# Side-chain substitutions in a helical minibinder against a BolA-like protein

## The target surface

The target was a BolA-like protein, and the binder was a 92-residue helical minibinder. The site posed a mixed chemical problem. Positively charged and polar side chains lie beside small apolar ones, so a binder had to satisfy charge and hydrogen bonding while still burying greasy surface. Nothing was measured in the laboratory: the structures were computed, and each effect was called from a structure prediction model's own score for the interface.

Target sequence: MPMEAHVIEAMIKEAYPDARVVIEDLRGDGDHYSALVVSEAFRGKTRVQQHQMVYGALQGRMGGELHALALQTATPDAAPDWAKA

Starting binder sequence: MSMSVKEVKKEARRIMIRMARRNGLDSPRVLKRFEKMIASERDFLEEIAEFLQKGKLSEDTFELFAINMYYKFYRDFYESDEDDEDFFFKLQ

Computed backbone of the complex, before any changes:
């Protein structure tokens, strides 16, 4: 079941208001996304913890409505050049 | 629910191969890239094993982490000339 990119972004920003979210729909089908989430909230967290934080922000929709997400997380200073703010 | 690091690596590989087969991307070249990815993700997979042992991670969430590794490969594959061509062909 497709879930729109702007909804994914909104849910993440609701949990982490400073987050910068860069989303690609890899197939154009609303079911396979790549996301980079950049937030100061990830500072001091391991990669597993950061990913769990994002999955929690999506409130259990992973595995149901959205099950194909290529997730990357970063603090603002560690974000890749193409995602700089 | 508890898995050793070796079991986590084996199960992640199994899930990634399953995803590749569903999407028609189970060529030897793709499978070789999975081996490279699993090797490069050693610290991540070790932490996953620790979290599973401590009850900080469910099996459902572990499956999401393994699927994420597959789609991280998929994005990297999508961004390269050669991989993009093969990938689009096999995803249709």
């Amino acid at each position: 079941m497709p879930m729109e990119a702007h909804v994914i972004e909104a849910m993440i920003k609701e949990a982490y208001p400073d987050a910068r979210v860069v989303i690609e729909d890899l197939r154009g089908d609303g079911d396979h996304y790549s996301a980079l989430v950049v937030s100061e909230a990830f500072r001091g967290k391991t990669r597993v913890q950061q990913h769990q934080m994002v999955y929690g922000a999506l409130q259990g929709r992973m595995g149901g409505e959205l099950h194909a997400l290529a997730l990357q997380t970063a603090t603002p200073d560690a974000a890749p050049d193409w995602a700089k703010a | 629910m508890s898995m050793s690091v070796k079991e986590v690596k084996k199960e992640a590989r199994r899930i990634m191969i399953r995803m590749a087969r569903r999407n028609g991307l189970d060529s030897p070249r793709v499978l070789k890239r999975f081996e490279k990815m699993i090797a490069s993700e050693r610290d991540f997979l070790e932490e996953i094993a620790e979290f599973l042992q401590k009850g900080k991670l469910s099996e459902d969430t572990f499956e999401l982490f393994a699927i994420n590794m597959y789609y991280k490969f998929y994005r990297d594959f999508y961004e390269s000339d050669e991989d993009d061509e093969d990938f689009f062909f096999k995803l249709q």

On the target, a helix presents Arg47, Val48, Gln49, His51, Gln52, Tyr55 and Met62. Beside it run strands with His32, Ser34 and Ala68 to Gln72, and a loop carrying Leu26 and Arg27. In the starting model, the binder's helix 2 met the target helix through Glu41, Phe44, Glu47 and Phe51. The binder's helix 3 lay across helix, strands and loop, using Leu64, Phe65, Tyr71, Tyr74 and Arg75. Each design below was compared with the parent sequence, meaning the best design up to that point.

## The Arg27 loop and the target helix

The first design combined N23D + Y74S, and predicted binding was unchanged, so the parent sequence stayed as it was. Asn23, on the binder's helix 1, had hydrogen-bonded to target Arg27, and Tyr74, on helix 3, had rested against the same arginine. Asp23 formed a salt bridge with Arg27, while Ser74 had no lasting contact with the target. The new charge pairing may have offset the lost aromatic contact.

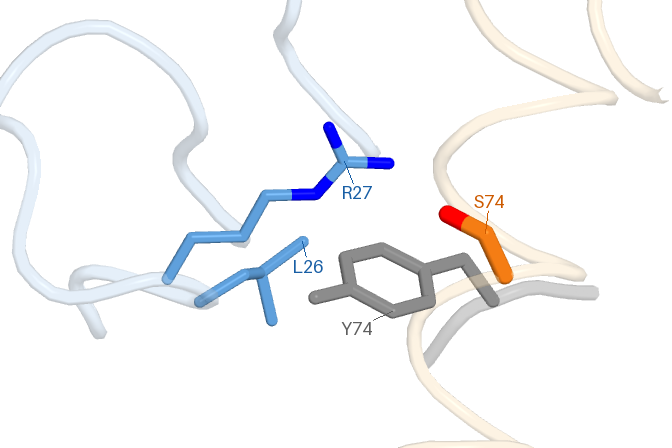
Close-up of Y74S with target residues Leu26 and Arg27; the old side chain is gray, the new one orange and the target's residues blue. In every panel, a dashed line is a polar contact in that particular model; the text goes by what most predictions agree on, which may be fewer bonds.

E47M + N68Q followed, with a large predicted loss, and neither substitution was kept. In the parent sequence, Glu47 on helix 2 hydrogen-bonded to target Thr46 and touched Val48. Asn68 on helix 3 made only light contact with His51, Tyr55 and the strand from Leu69 to Leu71. The variant's pose was too uncertain for its new contacts to be read. Methionine cannot replace the charge and hydrogen bonding of glutamate, which may account for part of the loss, but the two changes were not separated.

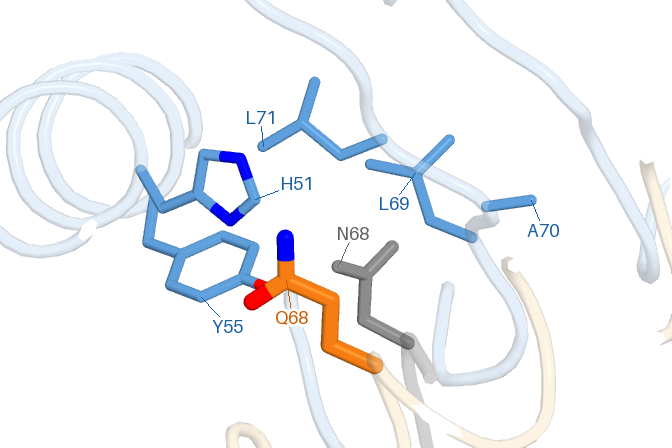
Close-up of N68Q, laid onto the earlier design's pose, with target residues His51, Tyr55, Leu69, Ala70 and Leu71.

For I48T + F65L, computed binding stayed level with the parent sequence, which was retained. Position 48, on helix 2, had only a slight contact with target Val48, and threonine left it that way. On helix 3, Phe65 had covered Val48, His51 and Tyr55; Leu65 kept the last two but lost Val48. The binder's Phe51 also lost its contact with Gln52. Leucine is still apolar, which probably helped position 65 tolerate the change.

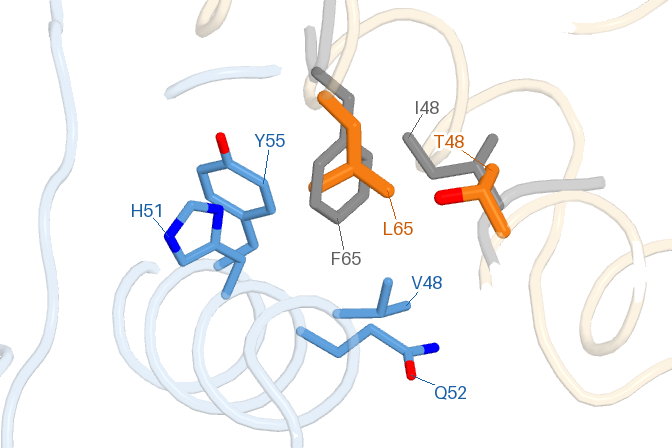
Close-up of F65L and I48T with target residues Val48, His51, Gln52 and Tyr55.

The pair L64V + N68Y was predicted to weaken binding, and the parent sequence was unchanged. Leu64, on helix 3, had been in contact with target Tyr55 and Met62, with Asn68 one turn further along the helix. No dependable pose was available for the variant. Valine is smaller than leucine and may fill the space near Tyr55 and Met62 less well, although the much larger tyrosine at position 68 could equally be responsible.

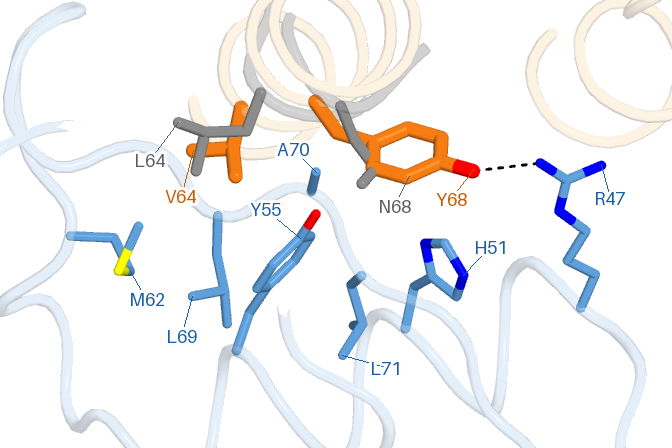
Close-up of N68Y and L64V with target residues Arg47, His51, Tyr55, Met62, Leu69, Ala70 and Leu71.

E47R + L57I brought a large drop in computed binding and was not carried forward. Glu47 had its hydrogen bond to Thr46 and its contact with Val48, while Leu57, in the binder's loop between helices 2 and 3, covered target Gln52. The variant's contacts could not be modelled reliably. One likely factor is charge: Arg47 of the target is next in sequence to Thr46, and a binder arginine would bring a second positive charge to that neighborhood.

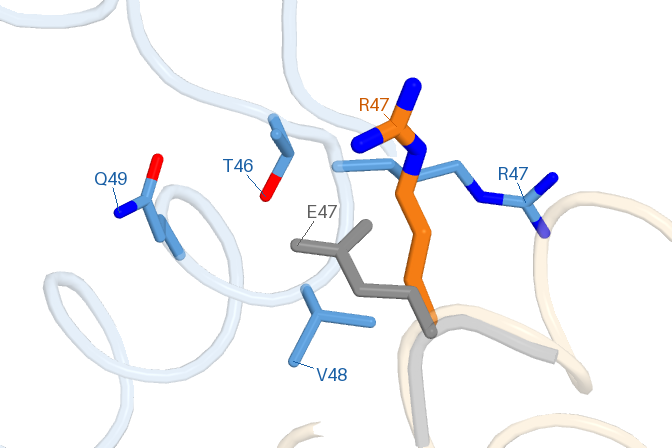
Close-up of E47R, laid onto the earlier design's pose, with target residues Thr46, Arg47, Val48 and Gln49.

## The seam around Val48, His51 and Tyr55

With F44Y + F65M, predicted binding was improved, and both substitutions entered the parent sequence. Phe44, on helix 2, had touched target Arg47 and Val48. Tyr44 kept those contacts and added both contact and a hydrogen bond with His51. Met65 held Val48, His51 and Tyr55 and reached Gln52 as well. Nearby, the binder's Ile48 gained contact with Val48, while Phe51 lost Gln52. The added polar group of tyrosine probably helped, but the share due to each substitution is unknown.

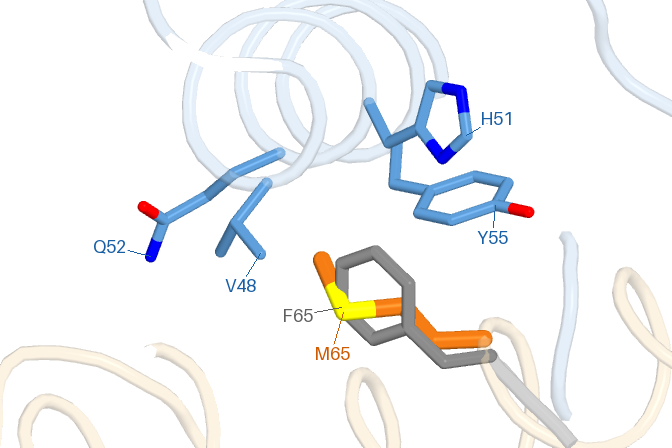
Close-up of F65M with target residues Val48, His51, Gln52 and Tyr55.

K56P + R75Q gave a predicted loss, leaving the parent sequence in place. Lys56, in the loop, had used its backbone to hydrogen-bond with target Gln52, and Pro56 kept only a glancing contact there. On helix 3, Arg75 had hydrogen-bonded to Ser34 and Gln72; Gln75 kept the bond to Ser34, lost the one to Gln72 and touched Leu26. The binder's Lys72 also moved out of the repulsive neighborhood of target Arg47, which did not rescue the design. The loss of two hydrogen bonds is a plausible reason for the result.

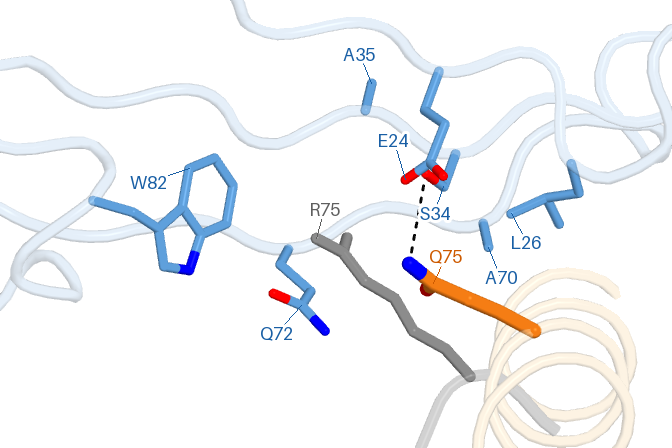
Close-up of R75Q with target residues Glu24, Leu26, Ser34, Ala35, Ala70, Gln72 and Trp82.

K72H + E79R was predicted to strengthen binding, and both changes were carried forward. Both lie on helix 3. Lys72 had sat near target Arg47, positive beside positive. His72 instead touched Ala70, and its side chain hydrogen-bonded to the backbone of Leu71. Glu79 had no lasting contact in the parent sequence, whereas Arg79 formed a salt bridge with target Glu24. Met65 gave up its contacts with His51 and Gln52. Better-matched charges probably outweighed that loss, though the two substitutions were not tested apart.

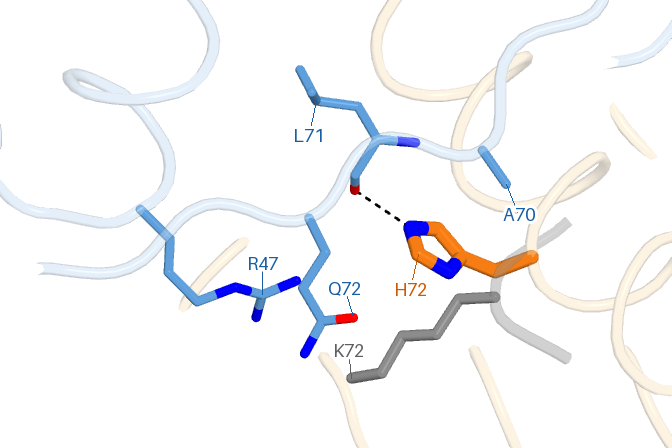
Close-up of K72H with target residues Arg47, Ala70, Leu71 and Gln72.

Y44F + I48Y was expected to bind much more weakly and was set aside. It removed the hydroxyl that had allowed Tyr44 to hydrogen-bond with His51, and it replaced Ile48, which had been touching Val48, with a larger, more polar side chain. The resulting pose was not trustworthy. Because the starting sequence already had phenylalanine at 44, the bulk of Tyr48 is the more suspect change, but this pair cannot settle the point.

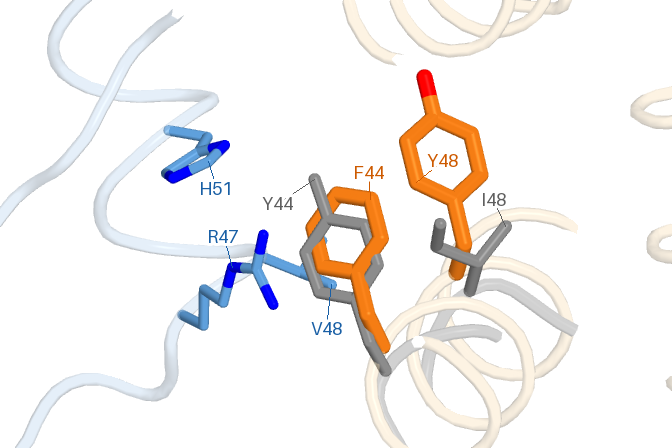
Close-up of Y44F and I48Y with target residues Arg47, Val48 and His51.

In M65R + R75N, the predicted loss was again large, and neither substitution was retained. Met65 had been against target Val48 and Tyr55, and Arg75 against Leu26, Ser34 and Ala70. Contacts in the variant could not be assigned with confidence. Arginine puts a charge where an apolar side chain had been, which may be costly here; asparagine is also shorter and uncharged compared with the arginine it replaced.

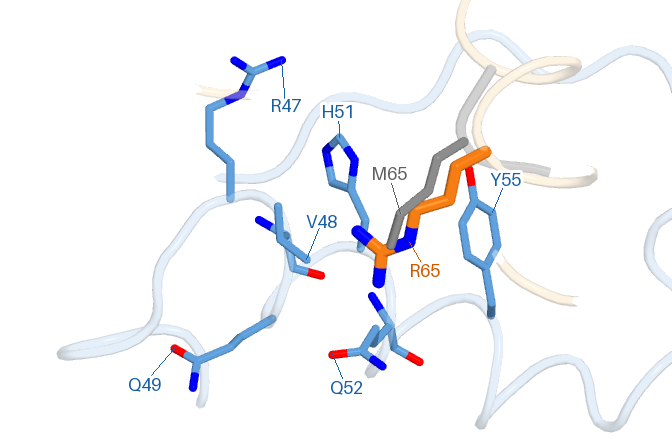
Close-up of M65R, laid onto the earlier design's pose, with target residues Arg47, Val48, Gln49, His51, Gln52 and Tyr55.

Computed binding went down sharply for E47R + M65E, and the parent sequence was kept. This design reversed the charge of Glu47, the partner of Thr46 and Val48, and placed a negative charge at position 65, where methionine had touched Val48 and Tyr55. Its pose was also unreliable. A charged group in place of apolar Met65 is a reasonable suspect, but the change at 47 prevents a clean assignment.

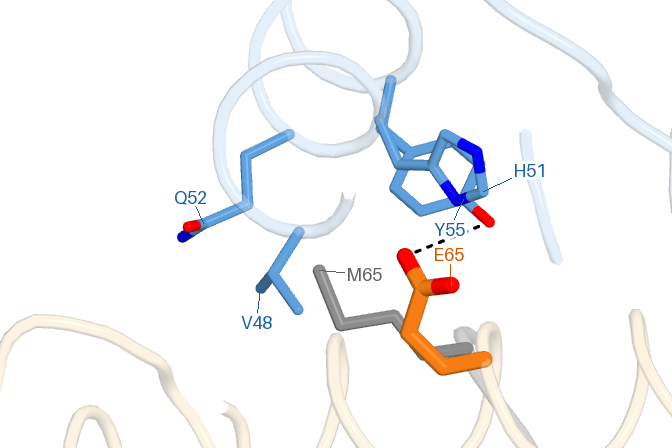
Close-up of M65E with target residues Val48, His51, Gln52 and Tyr55.

## The strand from His67 to Leu71

Y71A + E82G produced a predicted gain, and both substitutions joined the parent sequence. Tyr71, on helix 3, had lain against Ala68, Leu69 and Ala70 of the target strand, and the much smaller Ala71 still touched all three. Position 82, in a loop near the binder's C-terminus, had no lasting target contact before or after. Elsewhere, the binder's Arg22 reached His67, the backbone of Leu64 hydrogen-bonded to Tyr55, and Met65 regained His51. Less bulk at position 71 may have made room for these contacts.

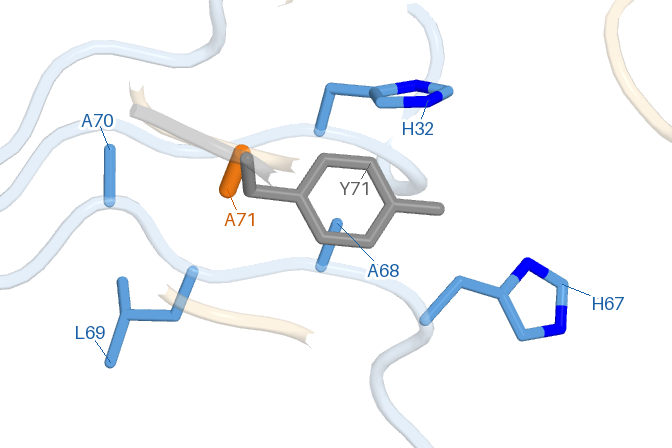
Close-up of Y71A with target residues His32, His67, Ala68, Leu69 and Ala70.

F51I + Y74Q was predicted to weaken binding, so neither was adopted. Phe51, on helix 2, had covered Val48 and Gln49, but Ile51 only grazed Val48 and Gln52. Tyr74, on helix 3, had contacted Leu26, Arg27 and His32; Gln74 was left with faint contact to His32 and Ala68. Binder residues Arg22, Ile67 and Tyr70 also lost strand contacts. Replacing two aromatic side chains with non-aromatic ones probably cost contact area.

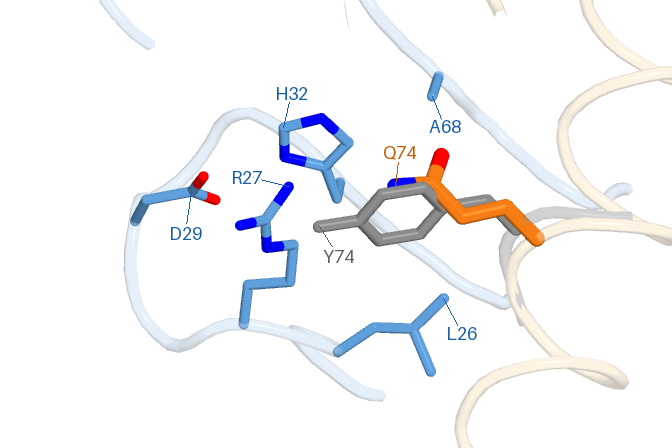
Close-up of Y74Q with target residues Leu26, Arg27, Asp29, His32 and Ala68.

For E41D + A71L, a large predicted loss followed, and the parent sequence stood. Asp41, on helix 2, preserved the salt bridge that Glu41 had made with target Arg47. Leu71 touched the same Ala68, Leu69 and Ala70 as alanine had, and Asn68 gained contact with Leu71 of the target. However, Arg22 lost His67, the Leu64 backbone lost its hydrogen bond to Tyr55, and Met65 lost His51. The extra size of Leu71 may have disturbed these neighbors, although the contacts alone do not explain so large an effect.

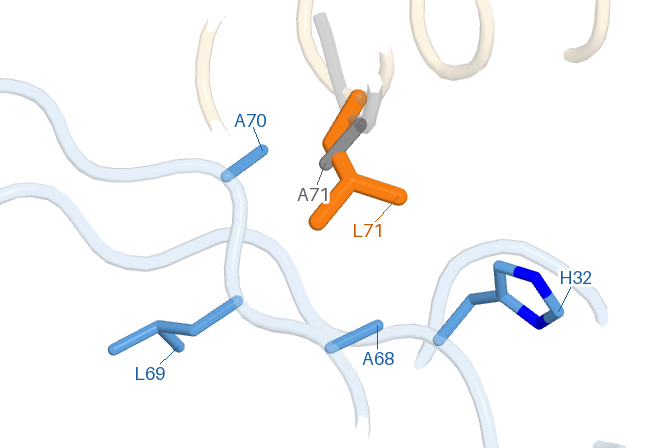
Close-up of A71L with target residues His32, Ala68, Leu69 and Ala70.

L64D + I67R reduced predicted binding and was not carried forward. Asp64 kept the backbone hydrogen bond to Tyr55 and some contact with that residue, but lost Met62. Ile67, also on helix 3, had rested on Ala68; Arg67 spread weak contacts over Met62, Gly63, His67 and Ala68. New contacts from Thr61 to Gln52 and from Asn68 to His51 did not compensate. Charged groups are probably a poor exchange for apolar ones here.

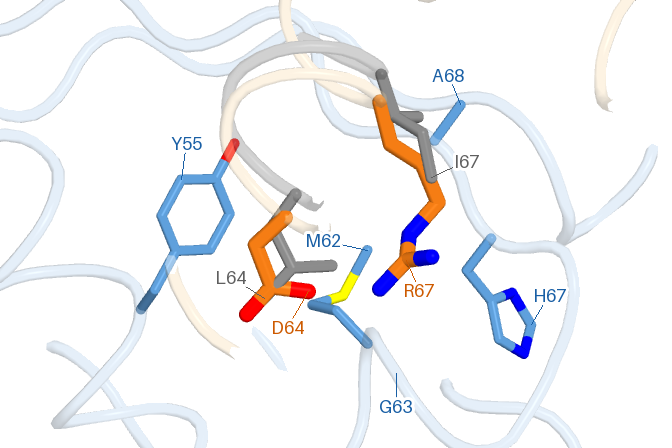
Close-up of L64D and I67R with target residues Tyr55, Met62, Gly63, His67 and Ala68.

## The outer edge at Leu26, Arg27 and His32

K56L + Y78V left predicted binding unchanged, and the parent sequence was retained. Leu56 made the same backbone hydrogen bond to target Gln52 as Lys56 had. On helix 3, Tyr78 had both touched Arg27 and hydrogen-bonded to it, while Val78 kept only the contact. The surviving contacts are consistent with the level result, which suggests that the hydrogen bond from Tyr78 contributes little to the prediction.

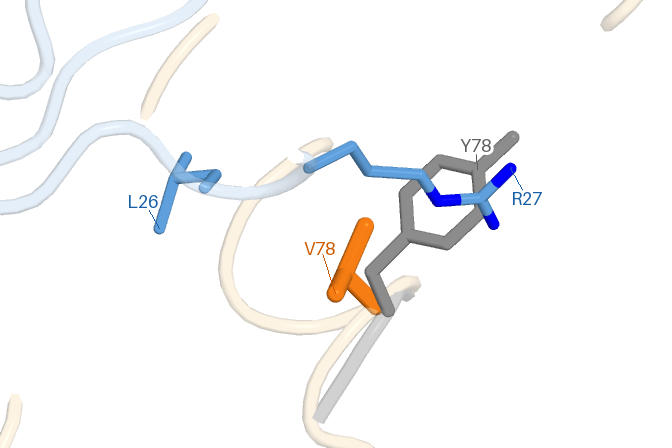
Close-up of Y78V with target residues Leu26 and Arg27.

With R22Y + Y74S, computed binding fell by a wide margin, and both were left out. Arg22, on helix 1, had been in contact with His67, whereas Tyr22 shifted to Leu66. Ser74 lost Leu26 and Arg27 and kept a trace of contact with His32. The binder's Arg75 also lost its hydrogen bond to Gln72. The small serine covers less of the target than tyrosine did, a likely contributor, but Y74S had been neutral beside N23D in the starting sequence, so it cannot be blamed alone.

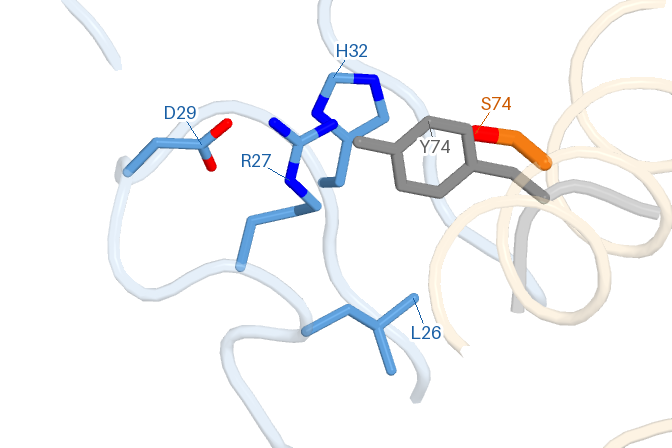
Close-up of Y74S with target residues Leu26, Arg27, Asp29 and His32.

Y74F + Y78R showed no predicted change, and the parent sequence was not altered. Phe74 kept all of tyrosine's contacts with Leu26, Arg27 and His32. Arg78 exchanged the contact and hydrogen bond with Arg27 for a side-chain hydrogen bond to the backbone of Leu26. Asn23, Phe51 and Tyr70 each gained a contact, with Arg27, Gln52 and His32 respectively, while Arg22 lost His67. Retaining an aromatic ring at 74 probably helped preserve the interface.

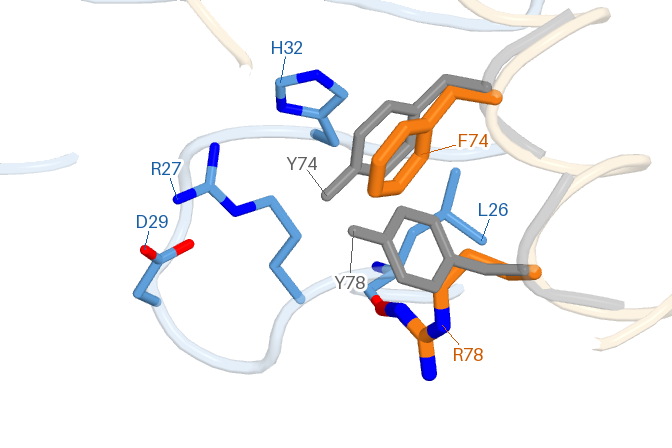
Close-up of Y74F and Y78R with target residues Leu26, Arg27, Asp29 and His32.

## The best design

The best design overall was the parent sequence that emerged from Y71A + E82G. It carries F44Y, F65M, Y71A, K72H, E79R and E82G relative to the start, and its predicted binding is far stronger than that of the starting sequence. Its modelled interface is confident, although the Arg79 pairing with Glu24 is not among its steady contacts.

Final binder sequence: MSMSVKEVKKEARRIMIRMARRNGLDSPRVLKRFEKMIASERDYLEEIAEFLQKGKLSEDTFELMAINMYAHFYRDFYRSDGDDEDFFFKLQ

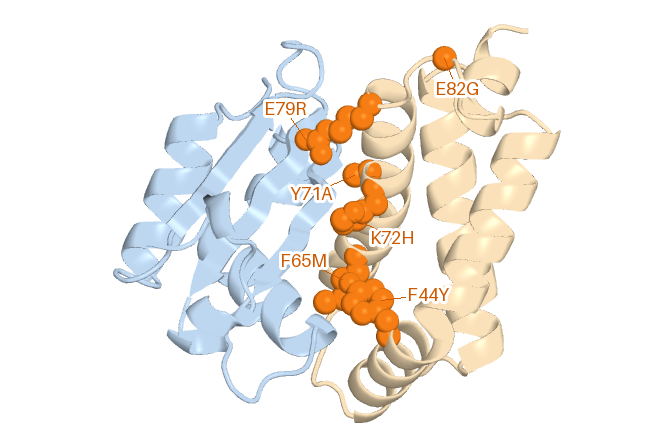
The whole final complex, with the target in pale blue, the binder in pale orange and the side chains that differ from the start as orange spheres.

## What this target wants from a binder

The predictions favor a helix 2 that offers both charge and apolar surface to the target helix. Glutamate at 47 is the most consistent preference: methionine once and arginine twice all accompanied large predicted losses, though always with a second change. An acidic residue at 41 suits target Arg47, and tyrosine at 44 can add a hydrogen bond to His51. Position 48 appears to accept isoleucine or threonine, with tyrosine doubtful, and an aromatic residue at 51 seems preferable to isoleucine.

On helix 3, position 65 favors an uncharged, apolar side chain; methionine appeared in the improved design, and both charged replacements came with large losses. Leucine at 64, isoleucine at 67 and asparagine at 68 look worth keeping, although every test there was paired. Position 71 favors alanine over leucine or tyrosine, while histidine at 72 avoids placing a positive charge near Arg47. Arginine at 75 is favored over glutamine or asparagine, again with the doubt that paired changes bring.

At the outer edge, an aromatic residue at 74 is the safer choice, despite one neutral result with serine, and position 78 is permissive. In the loop, the backbone hydrogen bond from position 56 to Gln52 matters more than the side chain, so leucine is tolerated and proline is best avoided. Overall, the predictions favor acidic groups near Arg47, apolar ones over Val48 and Tyr55, and little bulk against the strand at Ala68 to Ala70.